# Nanobody swaps at a helix–loop–helix surface of a hemerythrin-like protein

The nanobody covered parts of two helices, and the loop joining them, on the hemerythrin-like domain-containing protein of a Chitinophagaceae bacterium. This surface mixed small and branched nonpolar side chains with charged ones. All structures and binding effects described here were predicted by computation, and none was measured.

Target sequence: MVQVDISQLSGECSVWRETLRQHREELTNDETKLREIAGKSLSKEQLQDVEHLHNQFHIQLINIHDLKQAIKVHDRKINFEKVAFNGHANEDSYARHESLHEEYQNMLQTLEDLRSEFKEFIKST

Starting nanobody: QVQLVESGGALVQPGGSLRLSCAASGFTLSDYTTRWYRQAPGKEREWVAGMLPFADATSYEDSVKGRFTISRDDARNTVYLQMNSLKPEDTAVYYCNVVLDDQYWGQGTQVTVSS

In silico complex, binder last:
Amino acid sequence: MVQVDISQLSGECSVWRETLRQHREELTNDETKLREIAGKSLSKEQLQDVEHLHNQFHIQLINIHDLKQAIKVHDRKINFEKVAFNGHANEDSYARHESLHEEYQNMLQTLEDLRSEFKEFIKST
Amino acid sequence: QVQLVESGGALVQPGGSLRLSCAASGFTLSDYTTRWYRQAPGKEREWVAGMLPFADATSYEDSVKGRFTISRDDARNTVYLQMNSLKPEDTAVYYCNVVLDDQYWGQGTQVTVSS
């Protein structure tokens, strides 16, 4: 038997959402710092970098919100199914959980790469 | 339909001033980076100034710093290039540029600085 306890799945959802919340806060702080730098005289290359980073921060803040909401909806569904189906979720819900896990891992990699890019930009200013 | 129309180019004496305008239609100018370029006869088009859509961040090519100022009037959907202390080497066709889904250019406006 390879089914995972729903309490474990719900615990994972909580961890994923908290981690994404922390990344959202860090990106918001980085955006504030970017705006401070953007208020200064910039070289041509710096203007291009600031434009790129601003666009990426905007896109990723939206993506974080959407993923957090998708995880929240999923978590509510599996907890309803736990009650309705004697501690088990639908097969589609287990598959959905793995799909969200992959999206979460990909999001973390994207956010880490973006943050590294921002830190390199800060060093060069 | 995206359009950019430059105006304000003229013949001026060295030390004079001009203000170029770039009127935009088909999109909201303040949502995008606006750039000014110039091209003298037989030379490559060169970047002059840029303005980001946020924080009103600006940047200038070294030879125009302190003499040229980029600004924007959101109500008129227009970007400006104020050019002071003009020199003969500023003689060129001036173009405004934005990048949306594609790169867009105006038709250009001729600035001639001659004694």

Residues were numbered sequentially along each chain, without an antibody numbering scheme, and all swaps were in the binder.

In the starting model, binder Leu52 in CDR2 lay against target Leu47, Val50 and Glu51, and binder Phe54 against target Leu34, Arg35, Ala38, Val50 and His54. Binder Ala57 touched target Ala38, while binder Ser59 met target Leu47 and hydrogen-bonded to the backbone of target Leu42, Ser43 and Lys44. In CDR1, binder Thr33 packed against and hydrogen-bonded to target Glu51, which also formed a salt bridge with binder Arg35. Framework Trp47 rested on target Lys44.

## CDR2 and the loops around it

Asp31→Arg/Gln103→Asp was predicted to weaken affinity relative to the starting design. Neither original residue, in CDR1 and CDR3 respectively, had held a steady contact with the target, and the mutant could not be placed with confidence. The contacts therefore did not explain the loss.

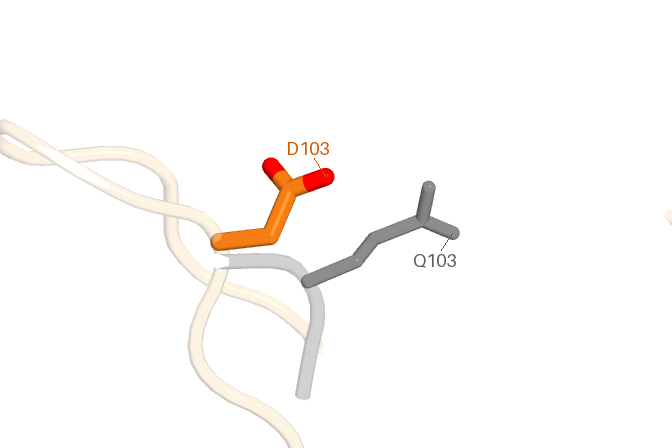
Close-up of Gln103→Asp, with the old side chain gray and the new one orange; target residues, blue in these close-ups, were too distant to be drawn here. Only one of the repeated predictions is pictured each time, with dashes for its possible hydrogen bonds; the text goes by what most predictions agree on, which may be fewer bonds.

Gly50→Ile/Ala57→Trp weakened modelled binding. Binder Gly50 had grazed target Leu47, and Ala57 had sat against target Ala38. Both swaps added bulk close to the target, so crowding was a plausible cause, although no reliable pose emerged to show it.

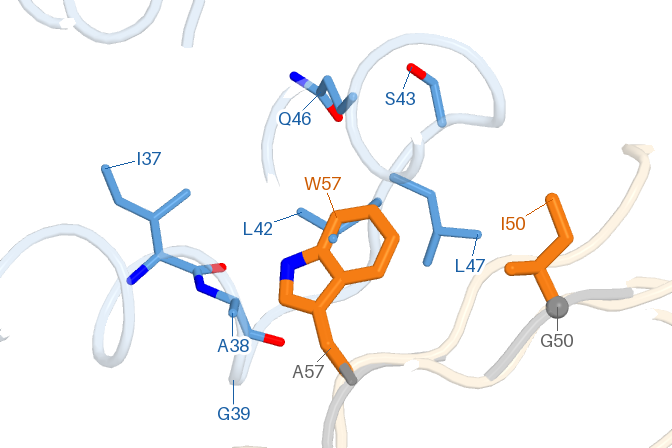
Gly50→Ile/Ala57→Trp laid onto the earlier pose, with target Ala38, Gly39, Leu42 and Leu47 among the residues drawn.

With Thr33→Val/Leu52→Lys, predicted affinity went down. Valine lacked the hydroxyl of Thr33, which had hydrogen-bonded to target Glu51, and lysine brought a charge to where Leu52 had met nonpolar target Leu47 and Val50. Either change might have hurt, but the mutant's placement was too uncertain to tell.

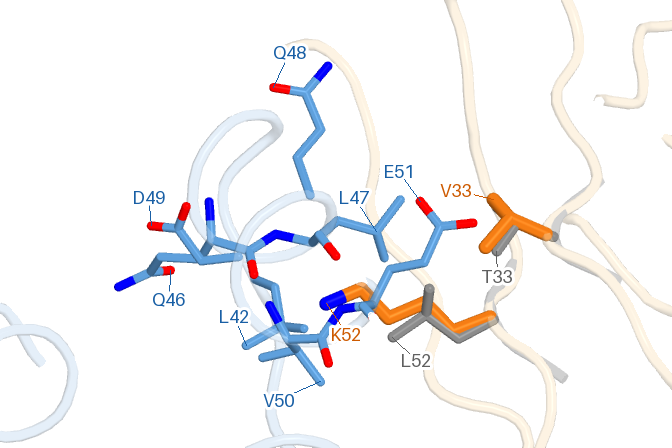
Thr33→Val/Leu52→Lys laid onto the earlier pose, near target Leu42, Leu47, Val50 and Glu51.

Leu52→Val/Ala55→Ile lowered the computed affinity. Leu52 had reached target Leu47, Val50 and Glu51, while Ala55 had only brushed target Arg35 and Ala38. Side chains that branch next to the backbone may have suited this loop poorly, but there was no dependable complex to inspect.

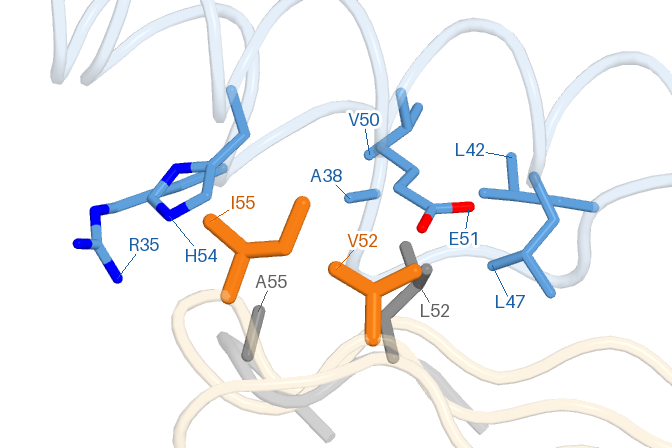
Leu52→Val/Ala55→Ile with target Arg35, Ala38, Leu47, Val50 and Glu51.

The CDR3 mutant Leu100→Gly/Asp101→Val/Gln103→Asp was predicted to bind more weakly, leaving the starting nanobody as the best design so far. None of the replaced residues had steadily touched the target, and the mutant had no well-defined pose. Any effect was presumably indirect, perhaps through loop shape.

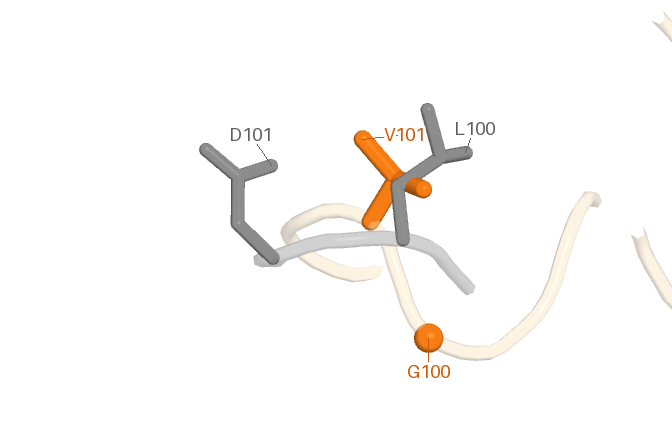
Leu100→Gly/Asp101→Val laid onto the earlier pose, with no target residue near enough to draw.

With Met51→Asn/Val99→Arg/Asp102→Ser, predicted affinity rose sharply, and all three swaps were carried forward. None of the old residues had made steady target contact. Afterwards Asn51 just grazed target Leu47, Arg99 and Ser102 still had no steady partner, and binder Thr33 lost its packing against target Glu51. These changes did not account for so large a gain, and no single swap could be credited.

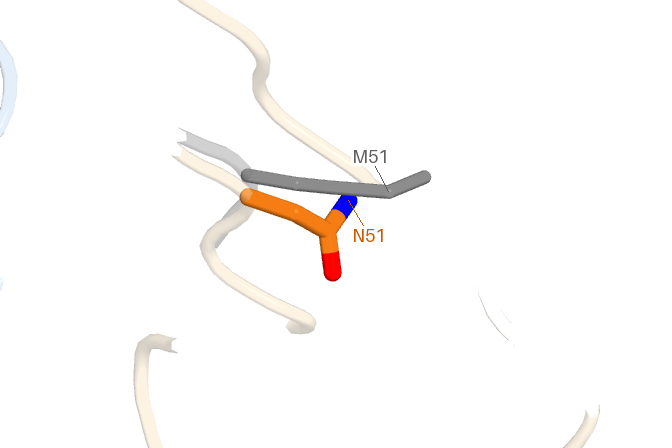
Close-up of Met51→Asn, with no target residue near enough to draw.

## CDR2 against the target's helices and connecting loop

Leu52→Phe/Thr58→Val greatly weakened predicted affinity compared with this new best design so far. Leu52 had fitted against target Leu47, Val50 and Glu51, and Thr58 had lightly touched target Lys40 and Leu42. The mutant could not be positioned reliably. An aromatic ring may have been too large at position 52, though the lost threonine hydroxyl could also have mattered.

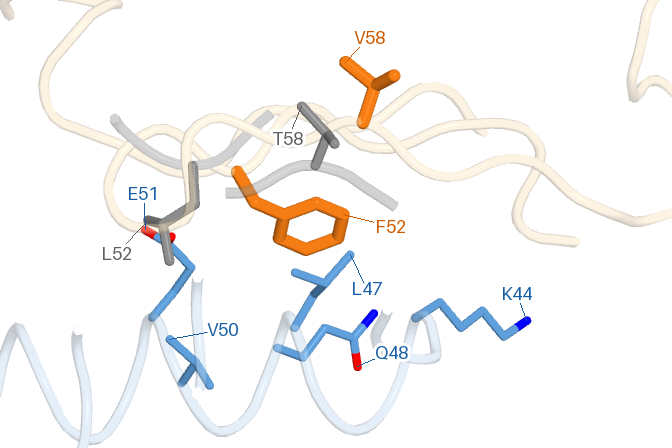
Leu52→Phe/Thr58→Val with target Lys44, Leu47, Gln48, Val50 and Glu51.

Leu52→Pro/Ala57→Gly strengthened modelled binding, and both swaps were kept. Pro52 retained leucine's contact with target Leu47 but exchanged Val50 and Glu51 for Ala38 and Leu42. Where Ala57 had packed against target Ala38, Gly57 formed a backbone-to-backbone hydrogen bond with it. Removing the methyl group may have let the main chains approach, while proline may have steadied the loop.

Elsewhere, binder Thr33 gained packing against target Leu47 and Glu51, and binder Pro53 against target His54. Binder Phe54 lost contact with target Glu31, Ala38 and Val50.

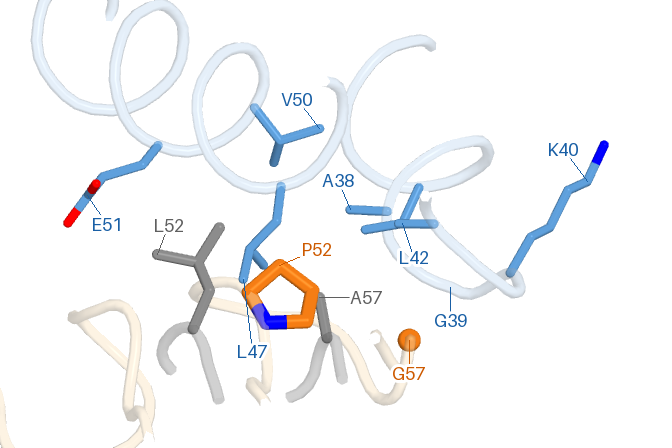
Leu52→Pro/Ala57→Gly with target Ala38, Gly39, Leu42, Leu47, Val50 and Glu51.

With Pro53→Gly/Ser59→Ala, computed affinity went up, and this mutant became the best design so far. Gly53 gave up proline's contact with target His54. Ala59 kept serine's packing against target Leu42 and Leu47 but not its hydrogen bonds to the backbone of Leu42 and Ser43, and binder Thr33 lost its hydrogen bond to target Glu51.

In return, binder Arg35 reached target Leu47, while binder Phe54 regained target Ala38 and made a backbone hydrogen bond to target Arg35. Better seating of the whole loop may have outweighed the lost bonds.

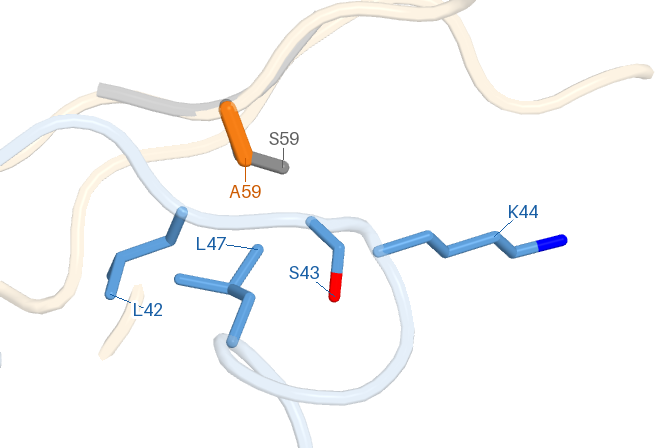
Ser59→Ala with target Leu42, Ser43, Lys44 and Leu47.

## CDR1 and CDR2 around target Ala38, Leu47 and Glu51

Arg35→Asn/Phe54→Tyr/Gly57→His was predicted to weaken affinity greatly. The nanobody adopted a different pose, in which Asn35 replaced neither arginine's salt bridge to target Glu51 nor its contact with Leu47. Tyr54 left phenylalanine's site to pack against and hydrogen-bond with target His65 and Asp66. His57 lay on target His58, without glycine's backbone bond to Ala38. The new contacts apparently made poor substitutes.

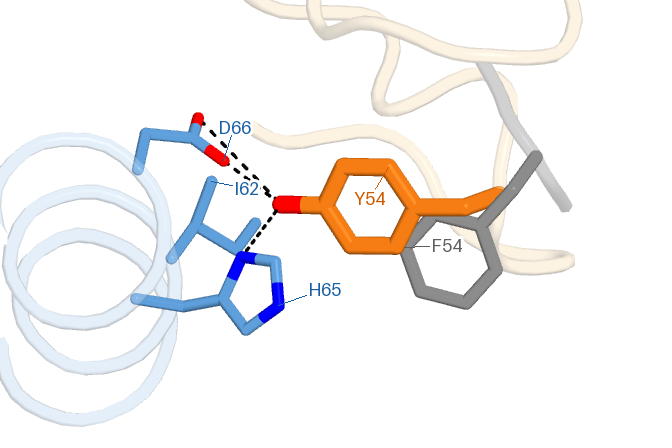
Phe54→Tyr, with the old binder laid onto the new pose, beside target Ile62, His65 and Asp66.

Asn51→Trp/Gly57→Tyr/Ala59→Asn made modelled binding much weaker. Asn51 had skimmed target Leu47, Gly57 had bonded to the backbone of target Ala38, and Ala59 had nestled against target Leu42 and Leu47. Every replacement was larger and may have obstructed this close approach, although no trustworthy pose was obtained.

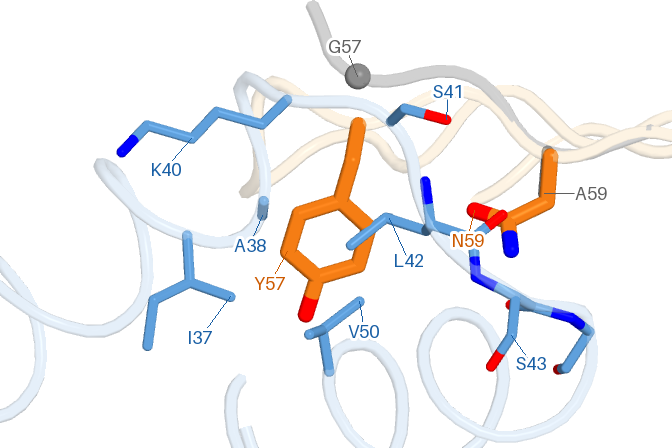
Gly57→Tyr/Ala59→Asn laid onto the earlier pose, near target Ala38, Lys40, Leu42, Ser43 and Lys44.

With Pro52→Leu/Gly57→Ala, which restored two starting residues, predicted affinity fell steeply. Leu52 reached target Glu51 but lost proline's contacts with Ala38 and Leu42, and Ala57 touched target Ala38 without the backbone bond. Binder Thr33 and Arg35 came away from target Leu47, as did binder Phe54 from target Ala38. The recovered hydrogen bond from Thr33 to target Glu51 evidently did not compensate.

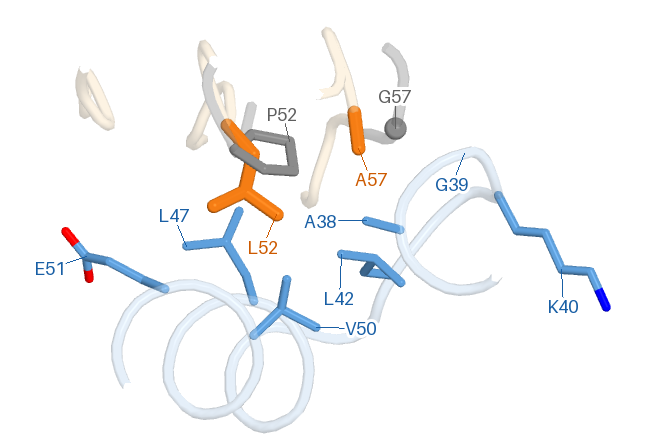
Pro52→Leu/Gly57→Ala with target Ala38, Gly39, Leu42, Leu47, Val50 and Glu51.

Gly50→Pro/Phe54→Leu greatly reduced the computed affinity. Gly50 had made only glancing contact with target Leu47, whereas Phe54 had spanned both target helices, from Leu34, Arg35 and Ala38 to Val50 and His54. Leucine may have covered this patch less well, or proline may have distorted the backbone. The uncertain pose left both possibilities open.

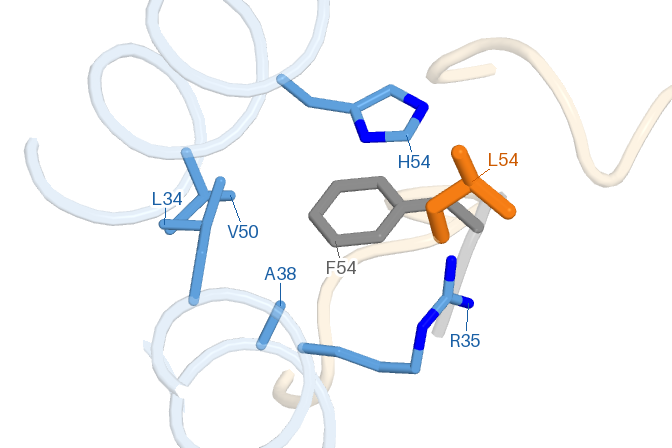
Phe54→Leu laid onto the earlier pose, with target Leu34, Arg35, Ala38, Val50 and His54.

Asn51→Met/Pro52→Leu weakened predicted binding. Met51 brushed target Leu47 as asparagine had, and Leu52 kept all of proline's partners while adding target Glu51. Binder Thr33 regained its hydrogen bond to that glutamate, but binder Arg35 lost target Leu47 and binder Phe54 lost target Leu34. The cost may thus have lain in how neighbouring residues were seated.

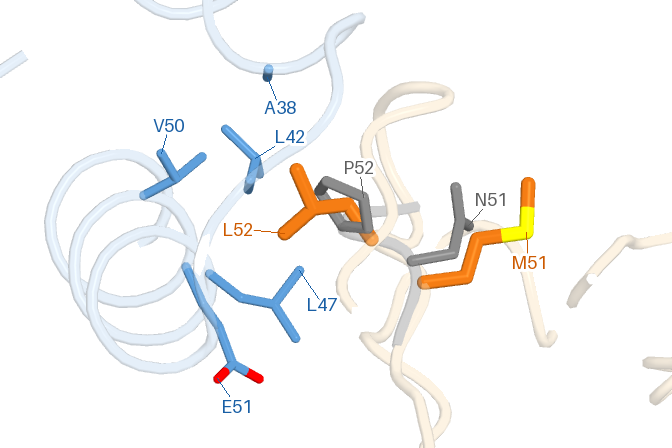
Asn51→Met/Pro52→Leu with target Ala38, Leu42, Leu47, Val50 and Glu51.

With Pro52→Leu/Ala59→Ser/Asp101→Pro, expected affinity dropped sharply. Ser59 hydrogen-bonded to the backbone of target Leu42, Ser43 and Lys44, but neither it nor Leu52 packed against Leu42 as their predecessors had. Binder Thr33 and Arg35 lost target Leu47, and binder Phe54 lost target Leu34. Added hydrogen bonds again seemed not to repay lost packing. Position 101 had no steady contact before or after, although an indirect effect remained possible.

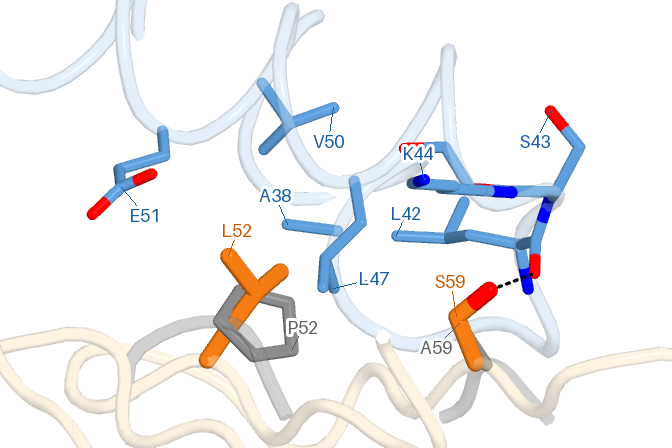
Pro52→Leu/Ala59→Ser with target Ala38, Leu42, Ser43, Lys44, Leu47, Val50 and Glu51.

Gly57→Ala/Ala59→Ser was predicted to weaken affinity severely. Both positions kept their old contacts. Ala57 added packing against target Ala38, Gly39, Lys40 and Leu42, and Ser59 added hydrogen bonds to the backbone of target Leu42 and Ser43. However, binder Pro52 lost target Ala38, and binder Thr58 lost a backbone hydrogen bond with target Lys40. Even these small additions may have pushed the two main chains out of alignment.

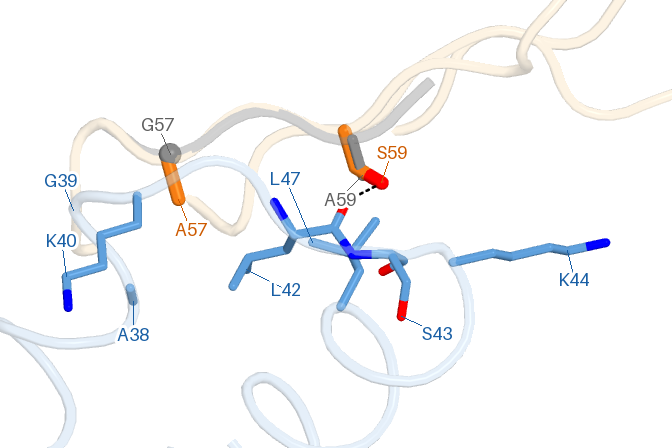
Gly57→Ala/Ala59→Ser with target Ala38, Gly39, Lys40, Leu42, Ser43 and Leu47.

Asn51→Ile/Phe54→Leu/Thr58→Phe greatly weakened modelled binding. Asn51 had scarcely met the target, but Phe54 had bridged its helices and Thr58 had paired, backbone to backbone, with target Lys40 and Leu42. Losing the ring at position 54 or adding one at 58 could have disturbed this arrangement, though no convincing complex was found.

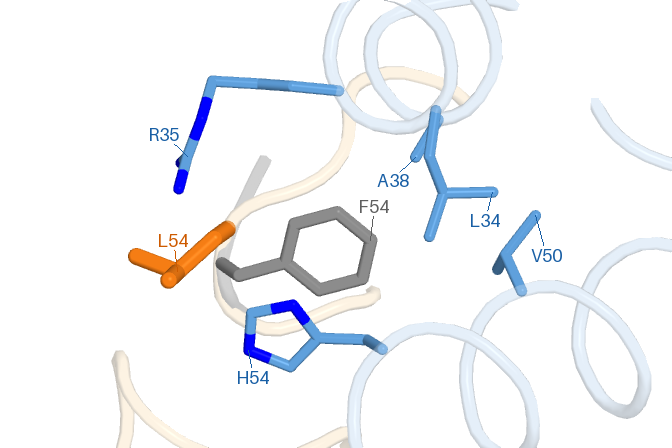
Phe54→Leu laid onto the earlier pose, among target Leu34, Arg35, Ala38, Val50 and His54.

With Thr33→Tyr/Gly57→Ala, predicted affinity was far lower. Thr33 had fitted against target Leu47 and Glu51, and Gly57 had bonded to the backbone of target Ala38. The mutant's position was unresolved, but crowding at either site was plausible.

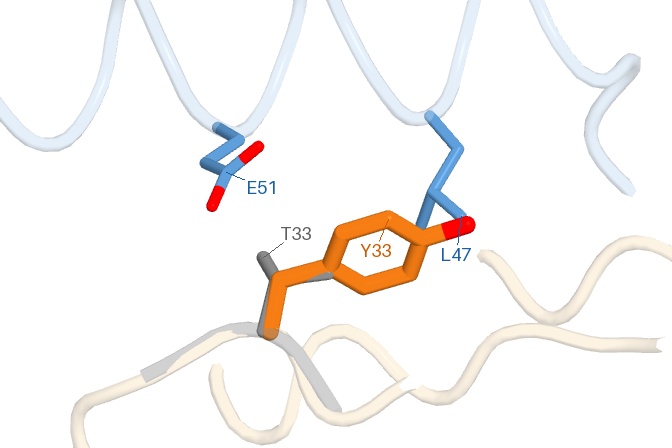
Thr33→Tyr laid onto the earlier pose, with target Leu47 and Glu51.

## The interface as a whole

The best design overall came from Met51→Asn/Val99→Arg/Asp102→Ser, followed by Leu52→Pro/Ala57→Gly and then Pro53→Gly/Ser59→Ala. It was predicted to bind far better than the starting nanobody, and its interface was modelled with confidence.

Final nanobody: QVQLVESGGALVQPGGSLRLSCAASGFTLSDYTTRWYRQAPGKEREWVAGNPGFADGTAYEDSVKGRFTISRDDARNTVYLQMNSLKPEDTAVYYCNVRLDSQYWGQGTQVTVSS

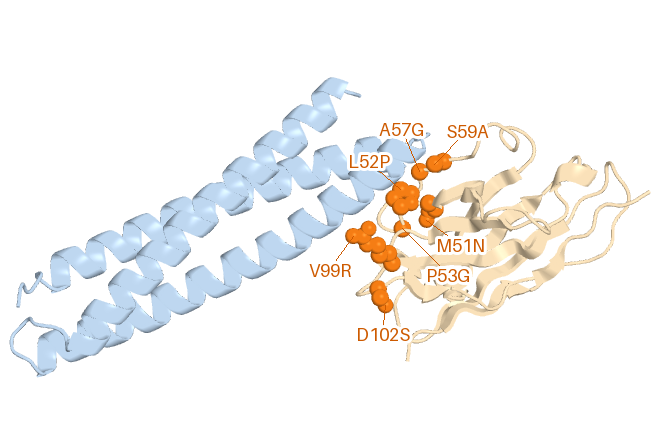
The whole final complex, with the target pale blue, the binder pale orange and the side chains that differ from the start as orange spheres.

The predictions favored a compact CDR2 lying close to the target's connecting loop. Binder Pro52 covered target Ala38, Leu42, Leu47 and Val50, while the small nonpolar Ala55 met target Ala38 and Ala59 met target Leu42 and Leu47. Binder Gly57 and Thr58 supplied backbone hydrogen bonds to target Ala38 and to Lys40 and Leu42, respectively. The favored design also kept aromatic Phe54 across the two helices, compact Thr33 and positively charged Arg35 against target Leu47 and Glu51, and framework Trp47 on target Lys44. Binder Asn51, Arg99 and Ser102 together brought a large predicted gain that contacts did not explain.

Because swaps always came in groups, preferences at single positions remained inferences. The predictions disfavored combinations that enlarged binder residues 33, 50, 55 or 57 to 59, replaced Phe54 or the salt-bridging Arg35, or returned Pro52 to leucine. On this surface they favored small side chains, close backbone pairing and nonpolar packing around target Ala38, Leu42 and Leu47 over additional side-chain hydrogen bonds.